# Shaping a nanobody against a Lachnospiraceae response regulator

The target is a response regulator transcription factor from Lachnospiraceae, or possibly one domain of it.

Target sequence: YEMCFLKKMGGDADGTIEIVMRSIKESGKVTETVLASFEIKNTEKSESALIFPKLEIHLKEQVVYLNGKPIPMSHNEFFTLLYLAQHPGWVFSKDQIYEAVYHRDGAGVVDNVVCCLIHGLRKKIETEPKRPQYIQTVRGAGYKFIIPEE

Starting nanobody (VHH) binder: EVQLVESGGGLVEAGGSLRLSCVASGLDLDDYYMAWFRQVPGQEREFVSHILWIFGLTYYADSVKGRFTISRDNAKNAMYLQMNELKPDDTAVYYCAASRNLNVLRLLKGEGLFWGQGTQVTVSS

Computed backbone of the complex, before any changes:
Amino acid sequence: YEMCFLKKMGGDADGTIEIVMRSIKESGKVTETVLASFEIKNTEKSESALIFPKLEIHLKEQVVYLNGKPIPMSHNEFFTLLYLAQHPGWVFSKDQIYEAVYHRDGAGVVDNVVCCLIHGLRKKIETEPKRPQYIQTVRGAGYKFIIPEE
Amino acid sequence: EVQLVESGGGLVEAGGSLRLSCVASGLDLDDYYMAWFRQVPGQEREFVSHILWIFGLTYYADSVKGRFTISRDNAKNAMYLQMNELKPDDTAVYYCAASRNLNVLRLLKGEGLFWGQGTQVTVSS
């Protein structure tokens, strides 16, 4: 009437594993008793990072990792990437990007500054900067961040 | 204990302005995204605006761009939403929210997601 087994609660990479004793009564009623429980850590406790395939943006450290390696970049390149990456798929104009990074109106220099920022970012994080996987141009509208497939 | 307390809601005529406040306690806001959402009864909560506190980076829903301005006051641990050119469609309960993780905030669920009680904004035609 009694048997022990392992019971997985949750997904493959996370959840709780329980050692369960199952009692089967003569009426056919089943009762289960948890003898031990182990939590598989599934919590991403890194509260200050954006994590994407092969790319990590760490806010407090202000560091970008590509394939686990830190990538040096300028202050303004970091914040351009951060601004775009917080809203994957959203199109941001050059004016929006400039204002977000410099906290002011560009007053006629926006195109050159933003294009240089995007060019520099692509050289640093794209395998093929002319065929970018993360930072896409939307002609006539601006730029967007895409989450690439693994 | 974490508390988010909204204030500043009320009744206003179309074209008018209101300023909402959210005072946070029990949080180190440099670790957080702070946000405004709104909800009309019978509808899902709608994103209005958020701010990444440590850097002051702001984002707006298309429906409020140019009319609403989110801001912060680090000394008071307070976030504000200045709402100008108000329309009857802006009528809703406005909620202050906080999360360490933008994905948790976008999903409106998970650990470390905190909500205020909400403040009613009513815009008359």

The site spans target helices (including F79, L82, Y83 and Q86), strands (including A49, L50 and Q62) and loops (including S48, L59, K60, H87, W90 and F92). Numbering is sequential along each chain, with no antibody scheme.

The structures and outcomes here are all computed, and none has been checked by experiment. Every mutation is in the binder, and each variant is built on and compared with the baseline, the best design up to that point.

## 1. L52N/R106L

The binder's L52, in CDR2, rests against target L59, while R106, in CDR3, has no consistent partner. Which is predicted to bind more strongly, the L52N/R106L variant or the baseline?

Prediction: The baseline, by a wide margin. The model cannot place the variant reliably. Polar asparagine is probably a poor neighbour for the target's leucine, though R106L may contribute.

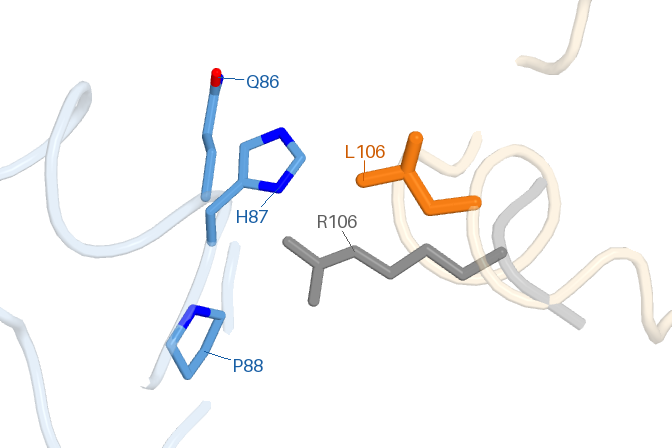
R106L near target Q86, H87 and P88, overlaid on the baseline pose, with the old side chain gray, the new one orange and target residues blue. Only one of the repeated predictions is pictured each time, with dashes for its possible hydrogen bonds; only those that persist from model to model count as bonds in the text.

## 2. Y33G/R106S

The binder's Y33, in CDR1, lies against target Q86 and hydrogen-bonds to it. R106 makes no lasting contact. What does Y33G/R106S do to the modelled interaction?

Prediction: It loosens the interaction, and no dependable pose emerges. Glycine removes the side chain and makes the backbone more flexible, which might unsettle the loop, but its effect cannot be separated from that of R106S.

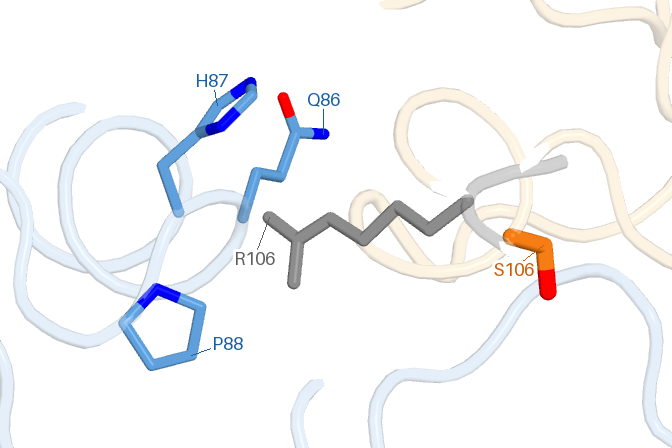
R106S near target Q86, H87 and P88, overlaid on the baseline pose.

## 3. F55P/Y59L

In CDR2, the binder's F55 nestles among target L59, Q62, F79 and L82. Its Y59 covers target Y83, Q86, H87 and F92, hydrogen-bonding to Q86 and the Y83 backbone. Is F55P/Y59L predicted to strengthen or weaken binding?

Prediction: It should weaken binding, and the variant's placement is uncertain. Losing both broad aromatic rings probably leaves their patches poorly covered, and proline also constrains the backbone.

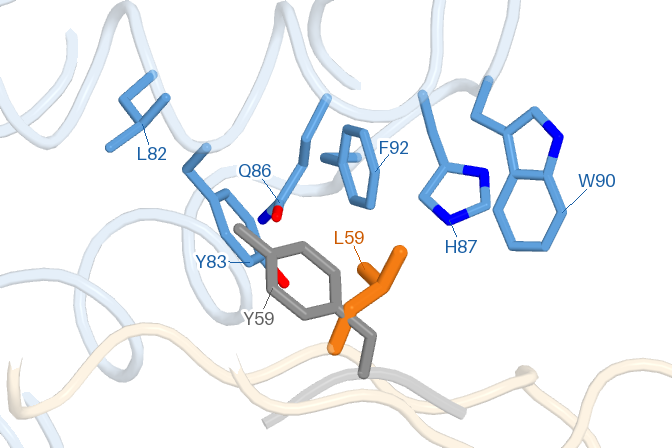
Y59L with target L82, Y83, Q86, H87, W90 and F92.

## 4. L52T/R100G

The binder's L52 touches target L59, and R100, in CDR3, has no regular contact. Which direction does predicted binding move with L52T/R100G?

Prediction: Sharply downward, with no trustworthy pose. Threonine may be too short and polar to replace leucine, and glycine may loosen CDR3.

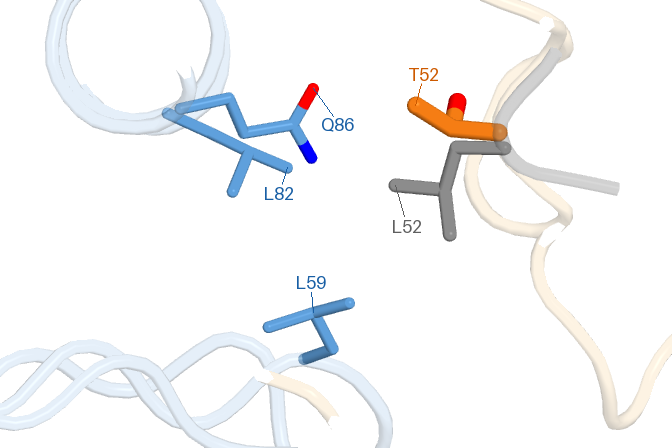
L52T near target L59, L82 and Q86, overlaid on the baseline pose.

## 5. Y33F/L57R

The binder's Y33 hydrogen-bonds to target Q86, and L57, in CDR2, leans on target L82. Does Y33F/L57R lose predicted affinity?

Prediction: Yes, a great deal, and the model settles on no clear arrangement. Phenylalanine lacks the hydrogen-bonding hydroxyl, while arginine brings charge to a hydrophobic contact. Either could be responsible.

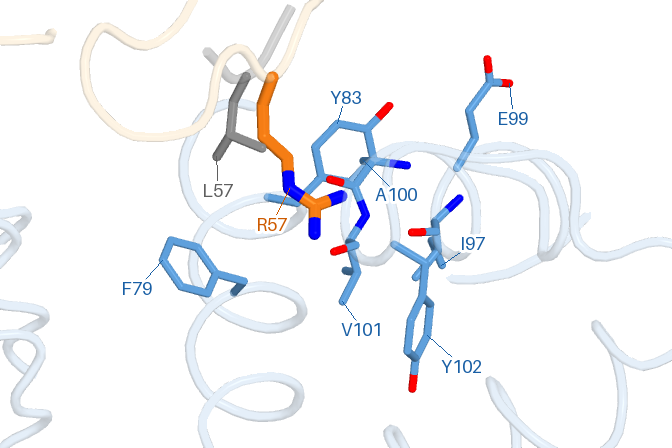
L57R near target F79, Y83, A100 and Y102, overlaid on the baseline pose.

## 6. H50N/R100S

The binder's H50, in CDR2, presses against target H87 and hydrogen-bonds to it. R100 has no fixed partner. How does H50N/R100S rank against the baseline in predicted binding?

Prediction: The variant appears stronger and becomes the baseline. The binder repositions, with N50 keeping the hydrogen bond to target H87 but not the ring contact, and S100 making no regular contact. A compact polar group seems sufficient at 50, although the contacts do not explain the gain or show which mutation supplies it.

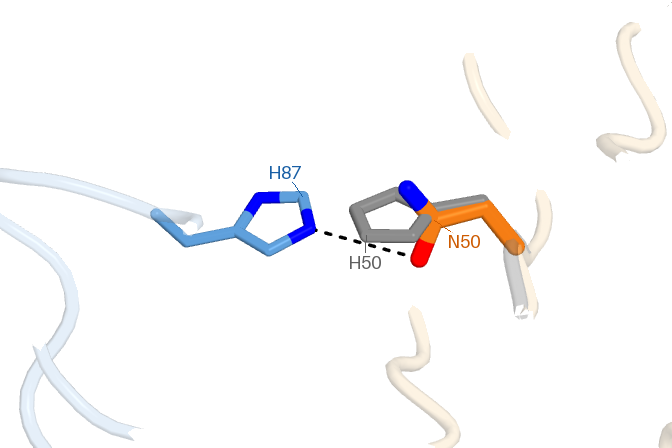
H50N beside target H87, with the previous binder overlaid on the new pose.

## 7. F55Y/Y59W

The binder's F55 sits among target L59, Q62, F79 and L82. Its Y59 spans target Y83, Q86, H87 and F92, with hydrogen bonds to Q86 and the Y83 backbone. What does F55Y/Y59W do to the modelled interaction?

Prediction: It tightens the interaction, and both mutations are carried forward. The pose adjusts, and each ring keeps its neighbours. Y55 adds hydrogen bonds to target Q62 and the L59 backbone, while W59 retains the bond to the Y83 backbone but gives up the one to Q86. The added hydroxyl and the broader indole ring are both plausible sources of the gain.

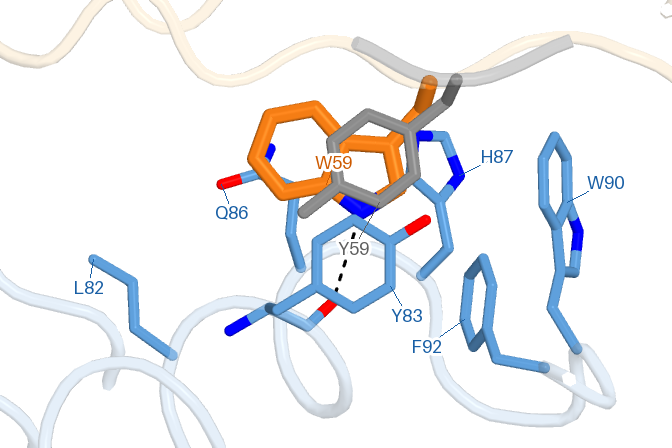
Y59W with target L82, Y83, Q86, H87, W90 and F92.

## 8. Y33L/L52R

In this baseline, the binder's Y33 rests on target Q86 without a hydrogen bond, and L52 touches both target L59 and L82. Is Y33L/L52R predicted to strengthen or weaken binding?

Prediction: It is expected to weaken binding. In an altered pose, L33 still meets Q86. R52 keeps target L59 and hydrogen-bonds to Q86, but loses L82. The new bond may not repay the cost of putting a charge beside hydrophobic residues.

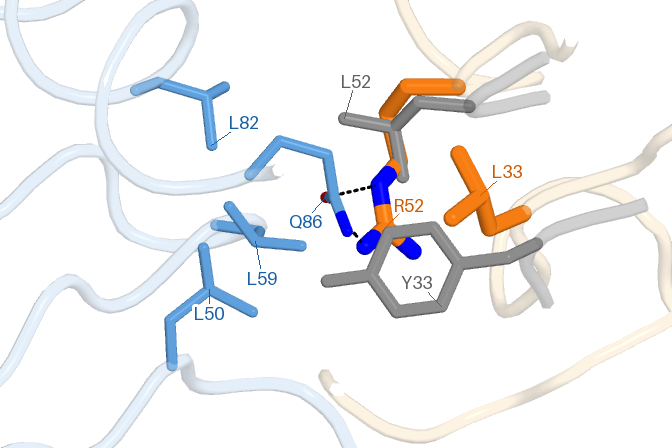
L52R and Y33L with target L50, L59, L82 and Q86.

## 9. L52V/L57V

The binder's L52 and L57 both contact target L82, and L52 also reaches target L59. Which direction does predicted binding move with L52V/L57V?

Prediction: Steeply downward, leaving the pose unresolved. Valine is hydrophobic too, but it is shorter and branches next to the backbone, so reach and shape probably matter at one or both positions.

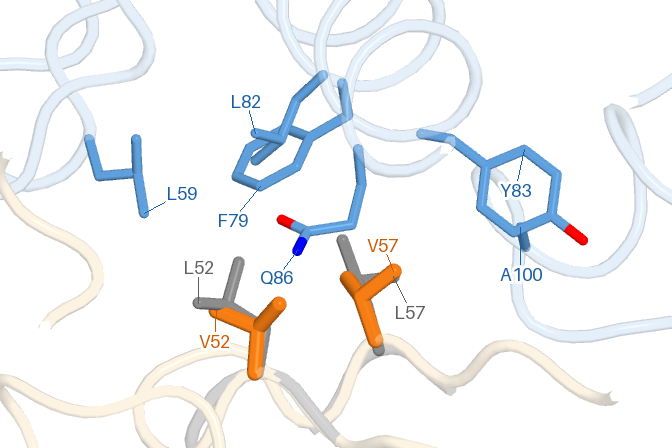
L52V and L57V near target L59, F79, L82 and Y83, overlaid on the baseline pose.

## 10. Y33N/L52N

The binder's Y33 lies against target Q86, and L52 bridges target L59 and L82. Does Y33N/L52N lose predicted affinity?

Prediction: Yes, heavily, and no convincing complex is found. L52N has now fared badly with two different partners, which casts suspicion on an amide between the target's leucines without clearing Y33N.

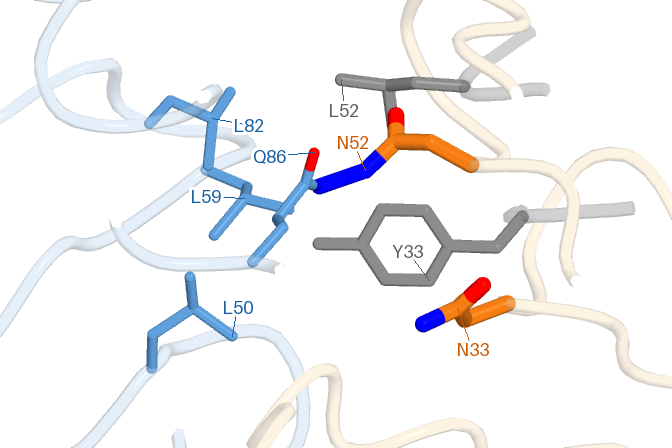
L52N and Y33N with target L50, L59, L82 and Q86.

## 11. Y55I

The binder's Y55 fits among target L59, Q62, F79 and L82, hydrogen-bonding to Q62 and the L59 backbone. Which is predicted to bind more strongly, Y55I or the baseline?

Prediction: The baseline, by far, and the variant cannot be positioned with confidence. This lone mutation shows that the residue at 55 matters. Isoleucine has neither the flat ring nor the hydroxyl, so hydrophobicity alone seems insufficient.

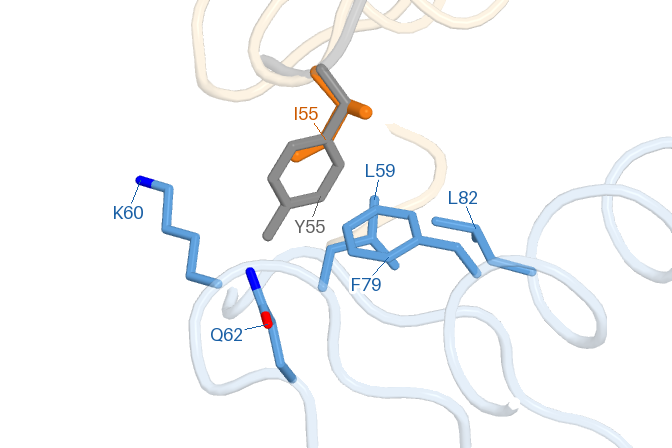
Y55I near target L59, K60, Q62, F79 and L82, overlaid on the baseline pose.

## 12. Y33T

The binder's Y33 rests its ring on target Q86. What does Y33T do to the modelled interaction?

Prediction: It tightens the interaction greatly, giving a new baseline. T33 only grazes Q86, but the binder resettles and CDR3 gains contacts. Binder N101 hydrogen-bonds to target S48 and lies against target L59, while binder V104 meets target L50.

Removing the bulky ring may let CDR3 approach the target. Glycine, leucine and asparagine are smaller than tyrosine too, but each came with another mutation, so it is unclear whether the benefit is specific to threonine.

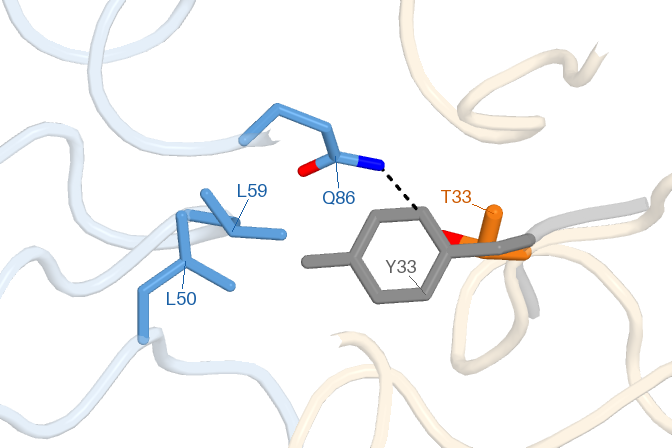
Y33T with target L50, L59 and Q86.

## 13. L52E/L102F

The binder's L52 contacts target L59 and L82, and L102, in CDR3, touches target A49. Is L52E/L102F predicted to strengthen or weaken binding?

Prediction: It should weaken binding severely. The binder moves, and neither new residue holds a contact. Binder N101 also slips off target L59, and binder L108 off target Q86. Burying glutamate beside leucines is likely costly, and phenylalanine may be too bulky for its spot.

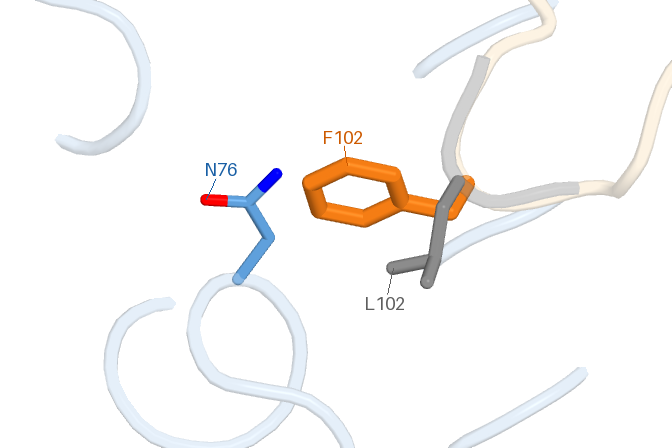
L102F near target N76, with the previous binder overlaid on the new pose.

## 14. Y55T

The binder's Y55 touches target L59, Q62, F79 and L82, with hydrogen bonds to Q62 and the L59 backbone. Which direction does predicted binding move with Y55T?

Prediction: Downward. T55 retains only F79, presumably because it is too short to deliver its hydroxyl where tyrosine does. Binder L108 loses target Q86. Binder I54 now meets target L59, and the backbone of binder D30 hydrogen-bonds to target S48, but these gains do not make up the loss.

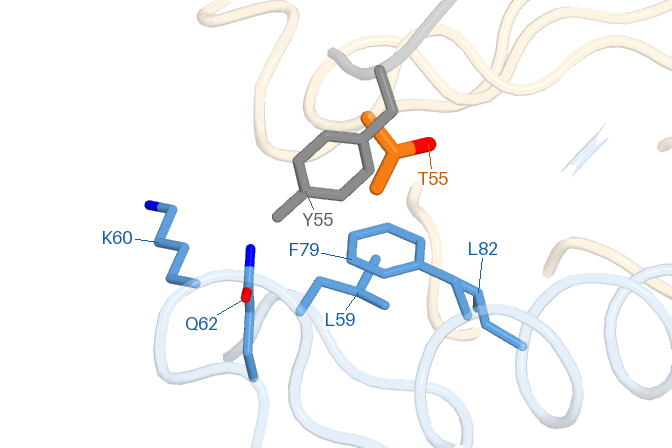
Y55T with target L59, K60, Q62, F79 and L82.

## 15. L57F/L108A

The binder's L57 leans on target L82, and L108, in CDR3, lies against target Q86 and H87. Does L57F/L108A lose predicted affinity?

Prediction: Yes, affinity is expected to fall. The pose changes, F57 trades target L82 for F79, and A108 makes no lasting contact. Alanine is probably too short to reach, though the exchange at 57 could also be costly.

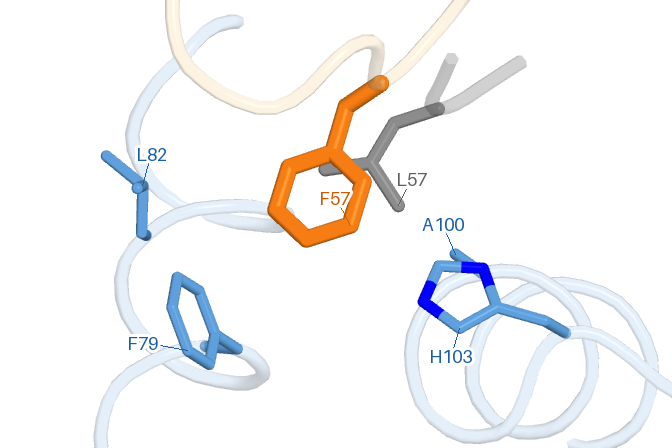
L57F with target F79, L82, A100 and H103.

## 16. Y55R/W59F

The binder's Y55 hydrogen-bonds to target Q62 and the L59 backbone, with F79 and L82 alongside. W59 covers target Y83, Q86, H87 and F92 and bonds to the Y83 backbone. How does Y55R/W59F rank against the baseline in predicted binding?

Prediction: The baseline appears far stronger. As the binder reorients, R55 keeps F79 but turns to hydrogen-bond with target H75, H103 and the V101 backbone. F59 keeps its neighbours but has no donor for the Y83 bond.

Binder L52 exchanges target L59 for Q86, binder W53 picks up target L59 and K60, and binder N101 loses target S48 and L59. The new contacts apparently cannot replace the original arrangement.

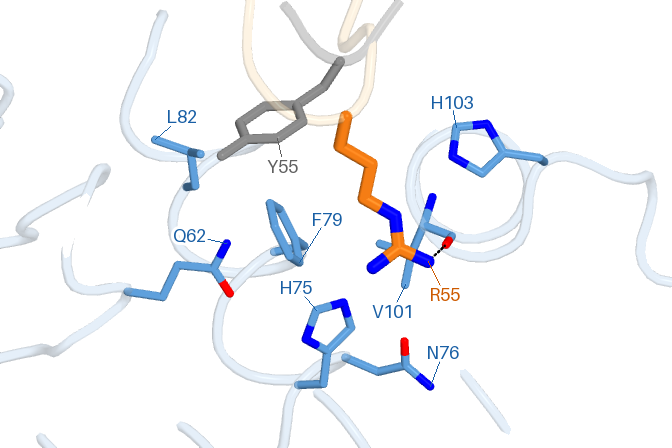
Y55R with target Q62, H75, F79, L82, V101 and H103.

## 17. D30N/L52I

The binder's D30, in CDR1, brushes target S48 and K60, while L52 contacts target L59 and L82. What does D30N/L52I do to the modelled interaction?

Prediction: It loosens the interaction greatly. N30 stays marginal, I52 keeps both leucines and adds target Q86, and binder L108 loses Q86. These modest changes do not explain so large a drop. Isoleucine's branching or the loss of a negative charge near target K60 might matter.

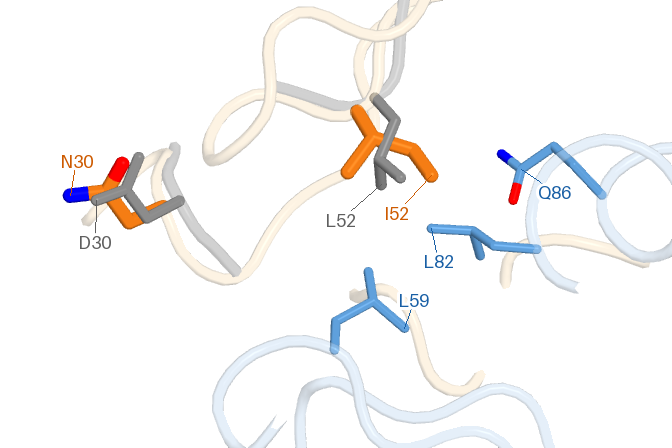
L52I and D30N with target L59, L82 and Q86.

## What this target wants from a binder

The best design is variant 12, carrying Y33T/H50N/F55Y/Y59W/R100S. It is predicted to bind far better than the starting nanobody, and its interface is modelled with confidence.

Final sequence: EVQLVESGGGLVEAGGSLRLSCVASGLDLDDYTMAWFRQVPGQEREFVSNILWIYGLTWYADSVKGRFTISRDNAKNAMYLQMNELKPDDTAVYYCAASSNLNVLRLLKGEGLFWGQGTQVTVSS

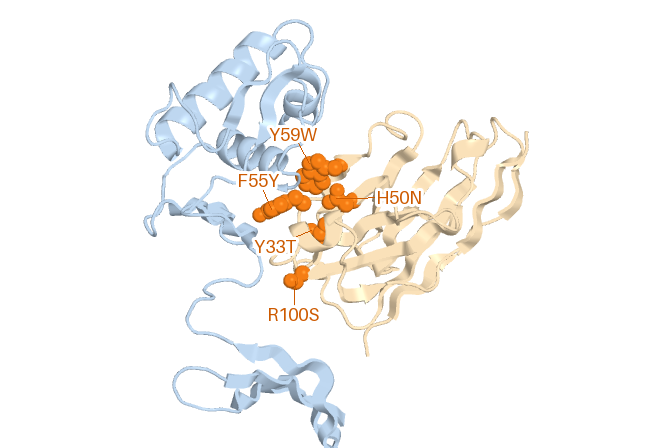
The whole final complex, with the target pale blue, the binder pale orange and side chains that differ from the start as orange spheres.

The predictions favor CDR2 aromatics that can also hydrogen-bond. Tyrosine at binder position 55 fits against target F79 and L82 while bonding to Q62 and the L59 backbone. Tryptophan at binder position 59 covers target Y83, Q86, H87 and F92 and bonds to the Y83 backbone.

They also favor leucine at binder positions 52, against target L59 and L82, and 57, against target L82. Every variant replacing either fares worse, though each includes a second mutation. A compact asparagine at binder position 50 is enough to hydrogen-bond with target H87.

Threonine is favored over tyrosine at binder position 33, apparently because it lets CDR3 engage. In that loop, polar N101 bonds to target S48, while hydrophobic L102, V104, L105 and L108 meet target A49, L50, P88 and the Q86/H87 pair, respectively. Binder D31 forms a salt bridge with target K60, despite a like charge nearby at target E47, and framework F47 rests on target H87 and W90. Neither of these two binder residues is tested by mutation.

The predictions argue against removing the ring at binder position 55, placing charged, polar or beta-branched residues at 52, and accepting new hydrogen bonds at the expense of the fit around target L59 and L82.